Nanobody variants against the bacterial quinol monooxygenase YgiN

A proline in a surface loop is the most distinctive residue of this site on the target, the bacterial quinol monooxygenase YgiN. Acidic residues precede it, and the site continues over a nearby helical stretch rich in alanine and glycine. All structures here are computed, and so is every verdict on whether a mutation helps, harms or preserves binding; nothing is measured.

Target sequence: MTNATAPSTRPEGLATMPGPIPFAKQPSEARHDGAIVTGKNREDGREAFYIHIEAKPGRGDGIVQMLRDIYGCVLDEPATGPWLGVRYSERVFGIFESFPNIAGRHAHVAGGGGDIFRDNARMNDILLQPAHVYRLDVLLNKADIGK

Starting nanobody (VHH) sequence: EVQLVESGGGLVQPGGSLRLSCAASGFTFSDYAMYWVRQAPGKGLEWVAIISRKGSYKYYVDSVKGRFTISRDNAKKSLYLQMNSLRAEDTAVYYCARVKRTRGAVSGSLFDFLYRGQGTLVTVSS

In silico complex, binder last:
């Protein structure tokens, strides 16, 4: 019964997995004080972010431009890399990025990309909800062979 | 030429306060996040506090949270560190710093990519 017409083409666990963050109250009209940030601050080891980003309907172009602007800032940051701006769908995007240590991570957050996320007027114009920053420890990393 | 000049250091008793200042020139101050770093005797450099271009994001190392306050005045091209409830372990040379911009990934310590001044000595001793 449950497997004939329901979204049985999806793994059952995936269909019930919680999303990255519950939708905040009126996030499309609220001022962003920055992204929602979760995960522990660790003082040692290699650090990373995954950032989940959802555009308002019809505003995926605004996120692409935001990612290009952040990329321009990141190119000048010696302690940010690798950095990947990615697109999952028309309205769902992400950033994968890593840092050699927590000080490099905080230097990145204080930089131009962080300023873009702190621009409440711009973010309220394009984001469906506050971006969600996951603080991550890097457990395994394979270096690029081209560099 | 980027120049950063720290001042305000000195000898202070535990529990005391000092305010450090940094005068910046040779670059557009308001375009850069700014940093305080310190070096205790016989130790390596340590990040103390970071402030974003507009001052809206501030970060402190855990050992100084609640005691130190970073601030900036972009019109005066100045960076400040208010240090309260000072402890012996805060004894260090304090540097005002800006990260050098570079293209691409680099190897080496992030501290090798700082513009910093001569520093100002803070000694906390009873």
């Amino acid at each position: 019964m449950t497997n004939a017409t329901a979204p049985s083409t999806r793994p059952e666990g995936l269909a019930t997995m919680p999303g990255p963050i519950p939708f905040a109250k009126q996030p499309s009209e609220a001022r962003h004080d920055g992204a929602i940030v979760t995960g522990k601050n660790r003082e040692d080891g290699r650090e990373a972010f995954y950032i989940h980003i959802e555009a308002k309907p019809g505003r995926g172009d605004g996120i692409v431009q935001m990612l290009r602007d952040i990329y321009g800032c990141v190119l000048d940051e010696p302690a940010t890399g690798p950095w990947l701006g990615v697109r999952y769908s028309e309205r769902v995007f992400g950033i994968f990025e890593s840092f050699p240590n927590i000080a490099g991570r905080h230097a990145h957050v204080a930089g131009g990309g962080g300023d873009i996320f702190r621009d409440n007027a711009r973010m309220n114009d394009i984001l469906l909800q506050p971006a969600h920053v996951y603080r991550l420890d890097v457990l395994l990393n394979k270096a690029d062979i081209g560099k | 030429e980027v120049q950063l000049v720290e001042s305000g250091g000195g000898l202070v008793q535990p529990g005391g306060s000092l305010r450090l200042s940094c005068a910046a020139s040779g670059f557009t101050f308001s375009d850069y996040a700014m940093y305080w770093v310190r070096q205790a005797p016989g130790k390596g450099l340590e990040w103390v506090a970071i402030i974003s271009r507009k001052g809206s994001y501030k970060y402190y190392v855990d050992s100084v949270k609640g005691r130190f306050t970073i601030s900036r005045d972009n019109a005066k091209k100045s960076l400040y560190l208010q240090m309260n409830s000072l402890r012996a372990e805060d004894t260090a040379v304090y540097y005002c710093a800006r990260v050098k911009r570079t293209r691409g990934a680099v190897s080496g310590s992030l501290f090798d990519f700082l513009y910093r001044g001569q520093g100002t000595l803070v000694t906390v001793s009873s």

Numbering runs sequentially along each chain and follows no antibody scheme, and all mutations are in the binder. In the starting model, CDR3 covers the proline, target Pro78, and its neighbours from Leu75 to Ala79. CDR1, CDR2 and framework Trp47 meet the largely helical target segment from Ala103 to Arg118. Each step modifies the running best, initially the starting design.

1. T102E, in CDR3, is predicted to bind worse. Binder Thr102 only grazes target Leu75, Asp76, Glu77 and Pro78, and the variant cannot be placed reliably. A glutamate would bring negative charge close to two acidic target residues, so repulsion is a plausible cause. Threonine stays.

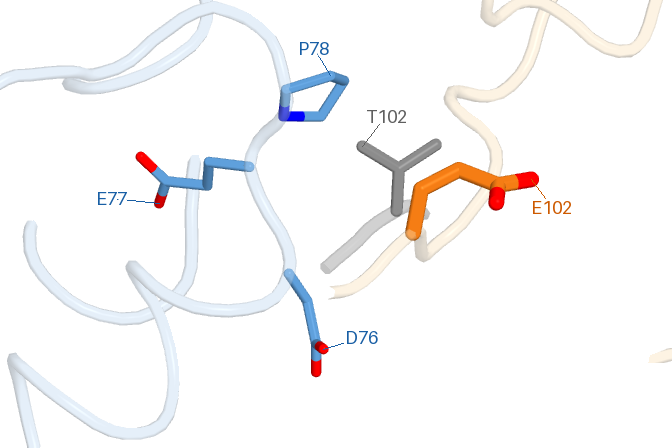
T102E beside target Asp76, Glu77 and Pro78, with the old side chain gray, the new one orange and target residues blue. These views use one predicted model apiece and draw its polar contacts as dashes; the text counts only contacts that most of the models share.

2. For Y57N, in CDR2, the predicted effect is negative. Binder Tyr57 hydrogen-bonds to target His106 and lies against target Val109, Ala110 and Arg118. No dependable model of the mutant complex emerges, but asparagine is probably too short and polar to cover this patch as the ring does. The mutation is dropped.

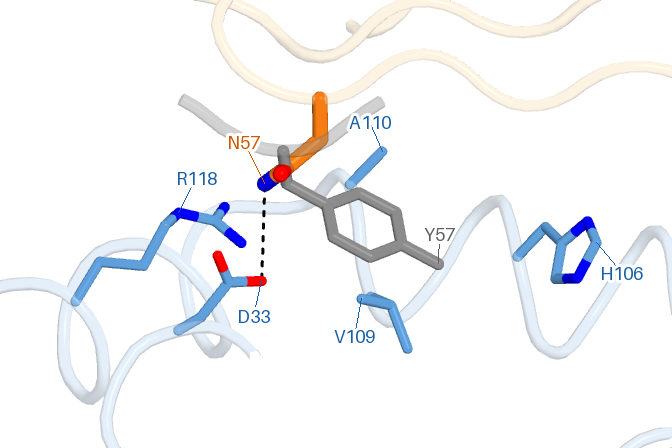
Y57N with target His106, Val109, Ala110 and Arg118.

3. I50F, also in CDR2, reduces predicted binding. Binder Ile50 rests against target His106, whereas the position of the variant is uncertain. Both side chains are hydrophobic, which suggests that the difficulty lies in the size or shape of the phenyl ring. Isoleucine is retained.

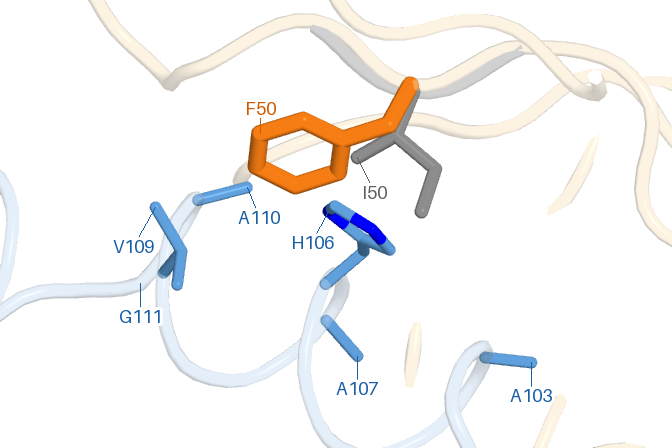
I50F with target Ala103, His106, Ala107 and Ala110.

4. Y35H+S56A+R101Y, one mutation in each CDR, is predicted to bind worse and is set aside. In the running best, binder Tyr35 contacts target Ala107, Ser56 hydrogen-bonds to target Arg118, and Arg101 lies against target Asp76. The variant has no trustworthy pose. A smaller ring, a missing hydroxyl and the loss of positive charge beside an aspartate could each contribute.

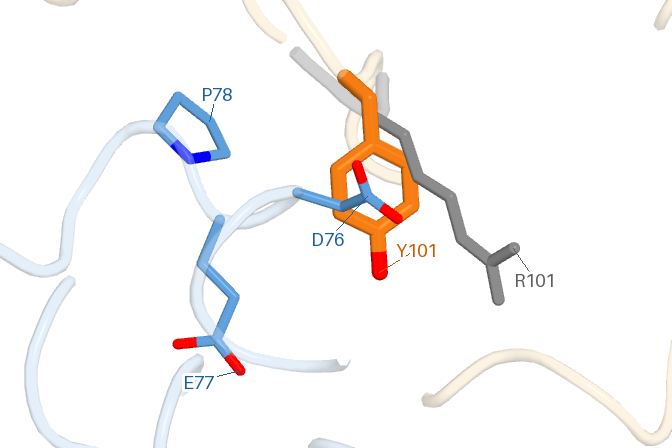
R101Y with target Asp76, Glu77 and Pro78.

5. With S52I+Y57L+G104N, predicted binding is reduced, and the starting design remains the running best. In CDR2, Ser52 and Tyr57 both contact target Ala110, while Gly104 in CDR3 skims target Leu75. The new contacts cannot be assigned. Leucine cannot make the tyrosine's hydrogen bond to target His106, a loss consistent with step 2, although added bulk at the other two positions may also matter.

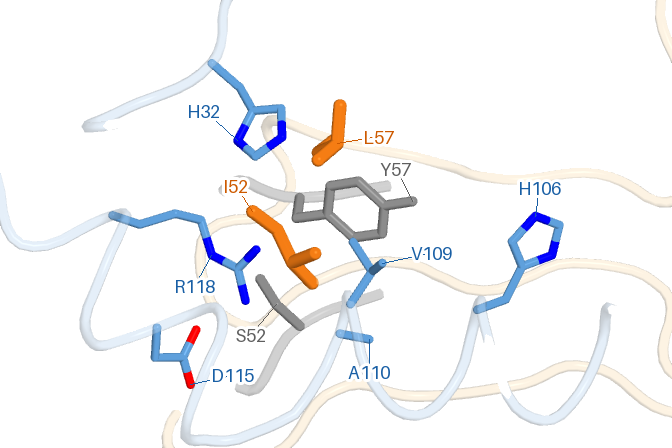
S52I and Y57L with target His106, Val109, Ala110, Asp115 and Arg118.

6. V99G, at the base of CDR3, is predicted to bind far better and becomes the running best. Binder Val99 presses against target Pro78, whereas glycine only brushes that proline and target Asp76. Elsewhere, binder Tyr32, Ile50 and Tyr59 gain contacts with target Asp76, Ala107 and Ala103, respectively, while Tyr57 loses its contact with target Arg118 and Arg101 its packing against target Asp76. Removing the branched side chain may let the surrounding surface settle more comfortably onto the target.

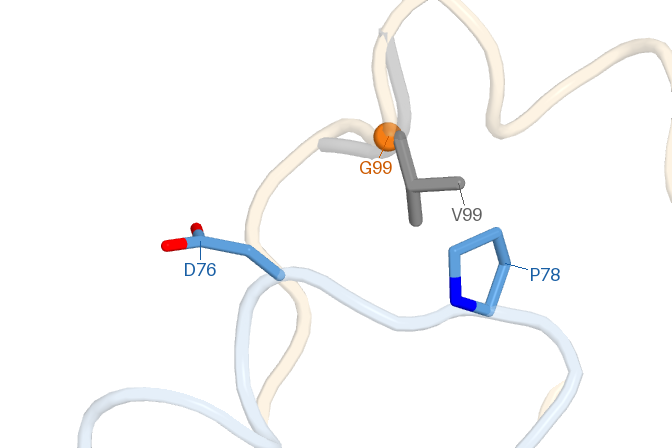
V99G with target Asp76 and Pro78.

7. S52N, in CDR2, has a positive predicted effect and is carried forward alongside Gly99. Asparagine keeps the serine's contact with target Ala110 and adds a hydrogen bond to target Asp115. The longer amide side chain appears to reach a carboxylate that the hydroxyl does not, which probably accounts for the gain.

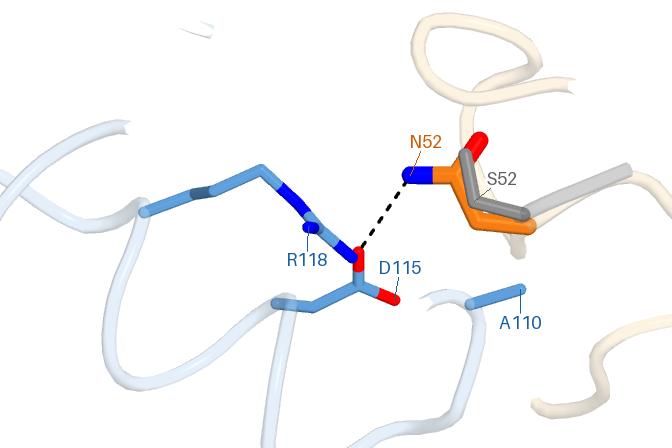
S52N with target Ala110, Asp115 and Arg118.

8. S109N, in CDR3, leaves predicted binding essentially unchanged. Neither serine nor asparagine makes a lasting contact with the target, so a neutral result is unsurprising. Binder Tyr57 regains its contact with target Arg118 without evident benefit, and the running best keeps Ser109.

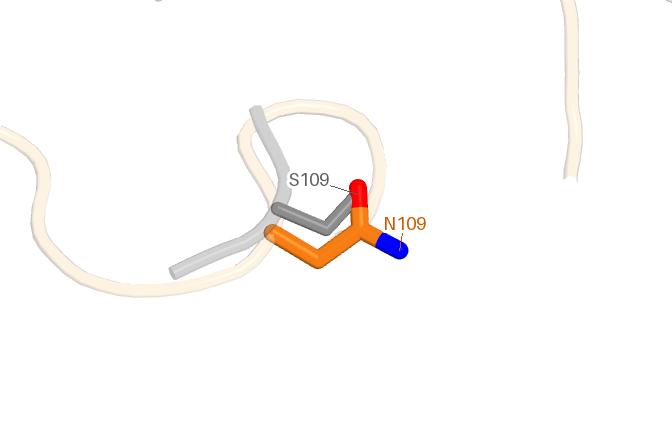
S109N, with no target residue near enough to be drawn.

9. I51L+K100Y+F113E is predicted to bind far worse and is discarded. Ile51 in CDR2 has only marginal contact with target Ala110, as does Lys100 in CDR3 with target Leu75 and Asp76. Binder Phe113, however, sits against target Pro78. Exchanging that ring for a carboxylate near an acidic loop is a likely cost, but the variant lacks a reliable pose and the three mutations are not separated.

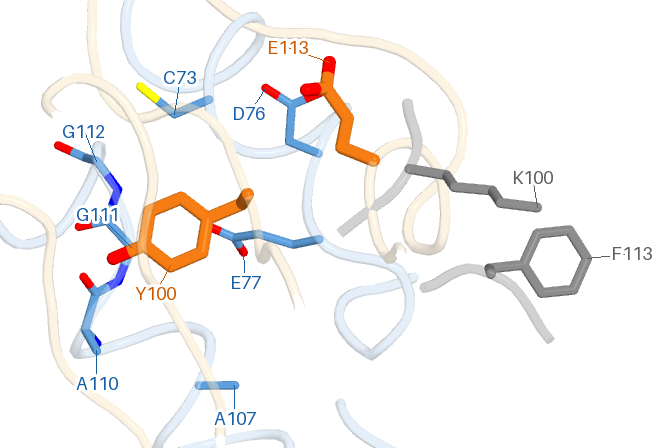
K100Y and F113E with target Cys73, Asp76, Glu77, Ala107 and Ala110.

10. For N52S+R103T+V106R, the predicted effect is negative, and none of the three is kept. In CDR3, Thr103 packs against target Leu75, which Arg103 only grazes in the running best. Binder Arg106 preserves the valine's contact with target Pro78 and adds a hydrogen bond to its backbone. Against these gains, binder position 52 loses the hydrogen bond to target Asp115, and binder Leu110 loses contact with target Ala79. Step 7 suggests that the return to serine explains at least part of the decline.

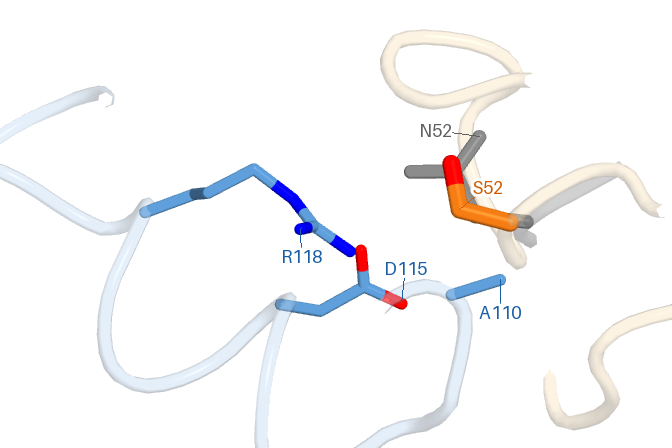
N52S with target Ala110, Asp115 and Arg118.

11. F113I, in CDR3, greatly reduces predicted binding. Binder Phe113 contacts target Pro78, and with isoleucine the complex is no longer modelled with confidence. Aromatic rings often pair favorably with proline rings, and this single mutation suggests that a branched hydrophobic side chain is a poor substitute here. Phenylalanine stays.

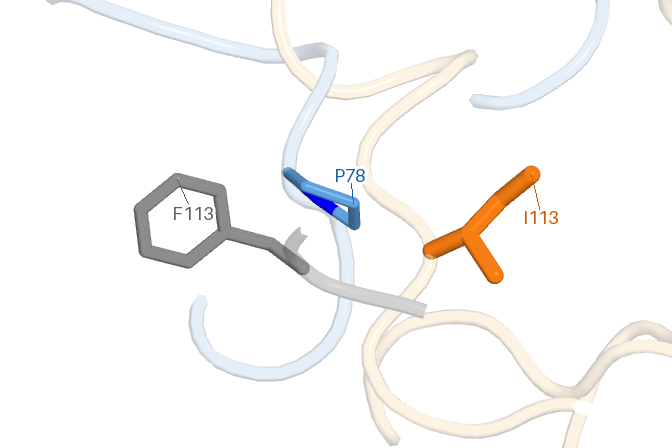
F113I with target Pro78.

12. A33G, in CDR1, is predicted to bind far worse and is not adopted. Binder Ala33 nestles against target Ala110, which glycine hardly reaches. The penalty is large for one methyl group, and the contact alone may not explain it. Glycine could also loosen the local backbone.

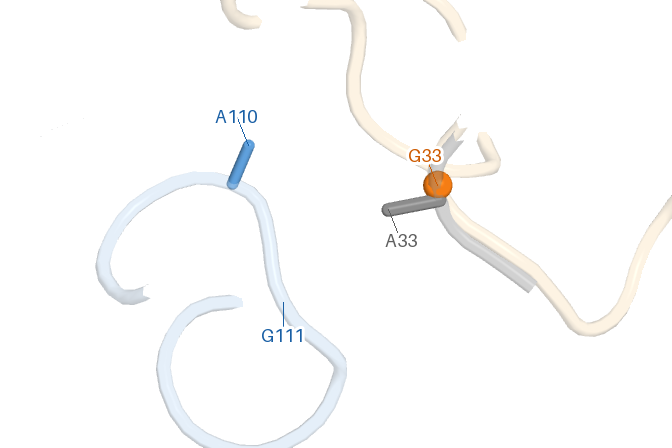
A33G with target Ala110 and Gly111.

13. Y59R, in CDR2, has a strongly negative predicted effect. Binder Tyr59 lies across target Ala103 and His106, while the arginine variant finds no convincing placement. A flexible, charged side chain presumably fits this patch less well than a flat ring, as neither target residue offers it a negative charge. Tyrosine is kept.

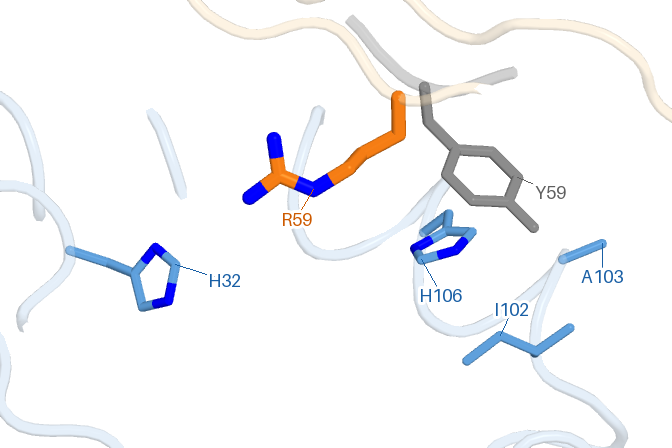
Y59R with target His32, Ile102, Ala103 and His106.

14. With A33Y+G99N+L110T, predicted binding is sharply reduced, and the running best stands. Beforehand, binder Ala33 contacts target Ala110, Gly99 skirts target Asp76 and Pro78, and Leu110 in CDR3 contacts target Ala79. The new arrangement is uncertain. Two small residues grow where space may be tight, and a hydrophobic one becomes shorter and more polar; any of these could be responsible.

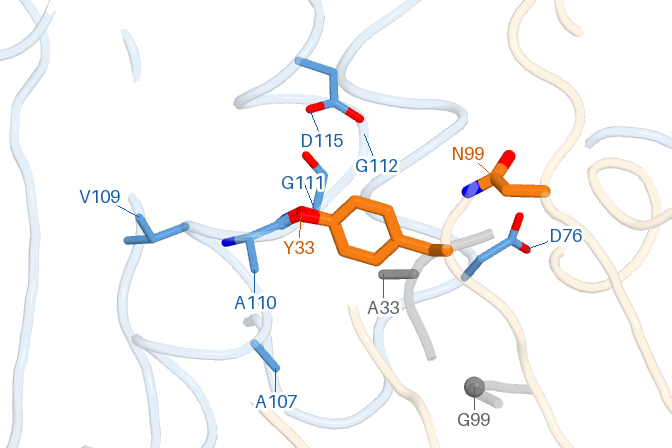
A33Y and G99N with target Asp76, Ala107, Ala110 and Asp115.

15. G99A, in CDR3, is predicted to bind worse, so glycine remains. Alanine restores packing against target Pro78, and binder Thr102 gains a contact there too, but binder Arg101 loses the hydrogen bond it makes in the running best to the backbone of target Gly72. Together with step 6, this suggests that even a small side chain here disturbs the seating of CDR3. More contact with the proline does not necessarily mean a better fit.

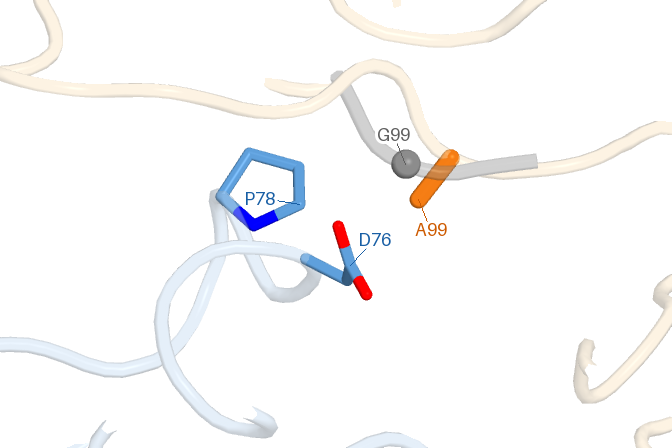
G99A with target Asp76 and Pro78.

16. The predicted effect of Y32V+Y35N+R101F is strongly negative, and the set is dropped. In the running best, CDR1 residues Tyr32 and Tyr35 brush target Asp76 and pack against target Ala107, respectively. Binder Arg101 hydrogen-bonds to the backbone of target Gly72, lies along target Leu75 and forms a salt bridge with target Asp76. The variant adopts a different pose in which none of the new residues holds a steady contact. Losing the arginine's polar interactions is a plausible cause, though it cannot be separated from losing the tyrosines.

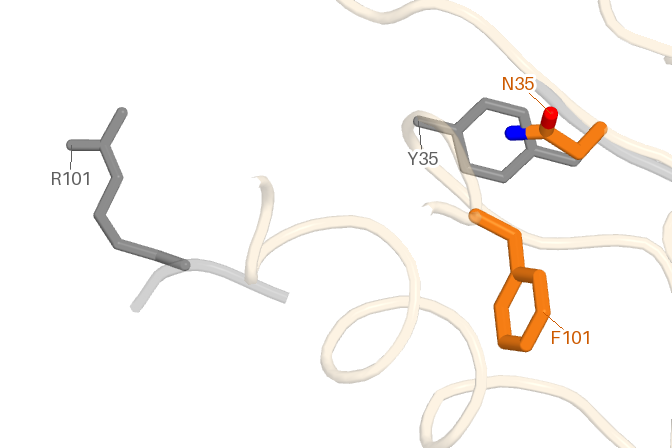
Y35N and R101F, with no target residue near enough to be drawn.

17. R103V+V106K+L110W, all in CDR3, improves predicted binding and becomes the running best. Binder Val103, like the arginine, only grazes target Leu75. Binder Lys106 trades the valine's packing against target Pro78 for hydrogen bonds to the backbone of target Glu77 and Pro78. Binder Trp110 keeps the contact with target Ala79 and extends to target Pro100. In addition, binder Tyr35 and Trp47 now reach target Pro78, and Trp47 also meets target Ala107. An amine suits backbone carbonyls and an indole covers more nonpolar surface, so both may help, but no single mutation can be credited.

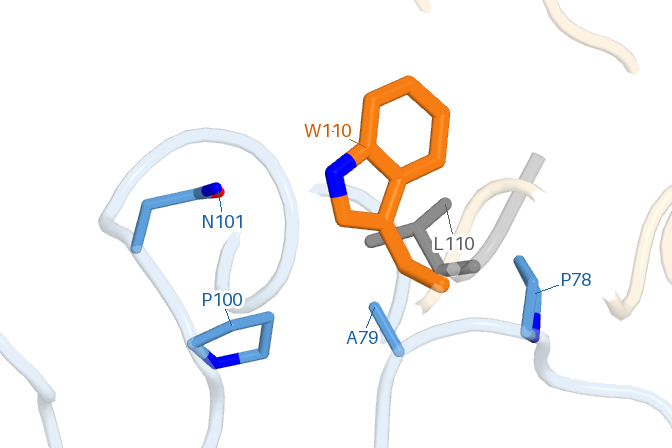
L110W with target Pro78, Ala79, Pro100 and Asn101.

18. Y57W+G99S+T102R is predicted to bind far worse and is not retained. In the running best, binder Tyr57 hydrogen-bonds to target His106 and covers target Val109, Ala110 and Arg118. Binder Gly99 lightly touches target Asp76 and Pro78, and Thr102 shares a backbone-to-backbone hydrogen bond with target Leu75. The variant cannot be positioned reliably. All three residues grow, so crowding is possible, as steps 6 and 15 suggest for position 99.

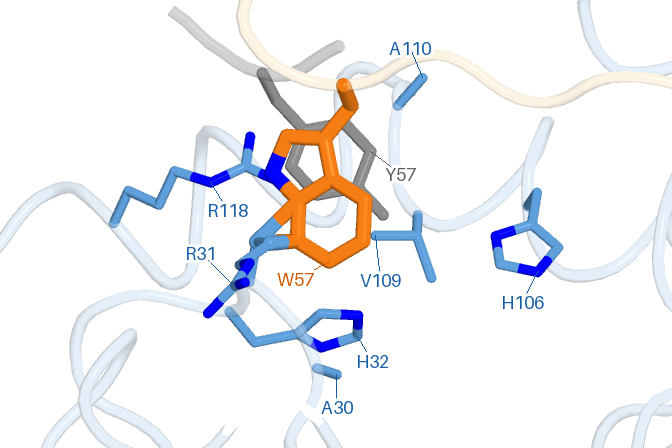
Y57W with target His32, His106, Val109, Ala110 and Arg118.

The best design overall is that of step 17, carrying S52N+V99G+R103V+V106K+L110W. It is predicted to bind far better than the start, and its interface is modelled with confidence.

Final nanobody sequence: EVQLVESGGGLVQPGGSLRLSCAASGFTFSDYAMYWVRQAPGKGLEWVAIINRKGSYKYYVDSVKGRFTISRDNAKKSLYLQMNSLRAEDTAVYYCARGKRTVGAKSGSWFDFLYRGQGTLVTVSS

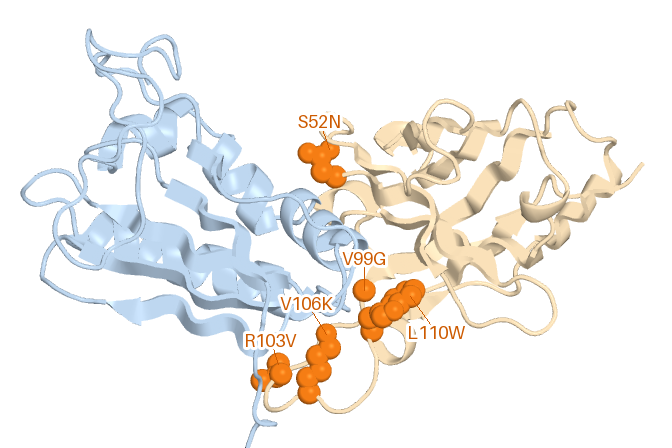
The whole final complex, with the target pale blue, the binder pale orange and side chains that differ from the start as orange spheres.

The predictions favor a binder that surrounds target Pro78 with aromatic and hydrophobic side chains, here Tyr35, Trp47, Phe113 and Leu114, while leaving room with glycine at position 99. The adjoining acidic stretch and its backbone suit positively charged hydrogen-bond donors, binder Arg101 and Lys106, and a broad ring at binder position 110 spans target Ala79 and Pro100. Support for these last three comes only from combined mutations.

On the helical side, the predictions favor binder Ala33 and Ile50 for a close fit, with tyrosines at positions 57 and 59 around target His106. Target Asp115 takes a hydrogen bond from binder Asn52 and a salt bridge from binder Arg53. The models argue against adding a side chain at binder position 99, removing the methyl at 33, putting a bulky ring at 50, replacing the rings at 57, 59 or 113 with nonaromatic residues, and placing negative charge near target Asp76 and Glu77.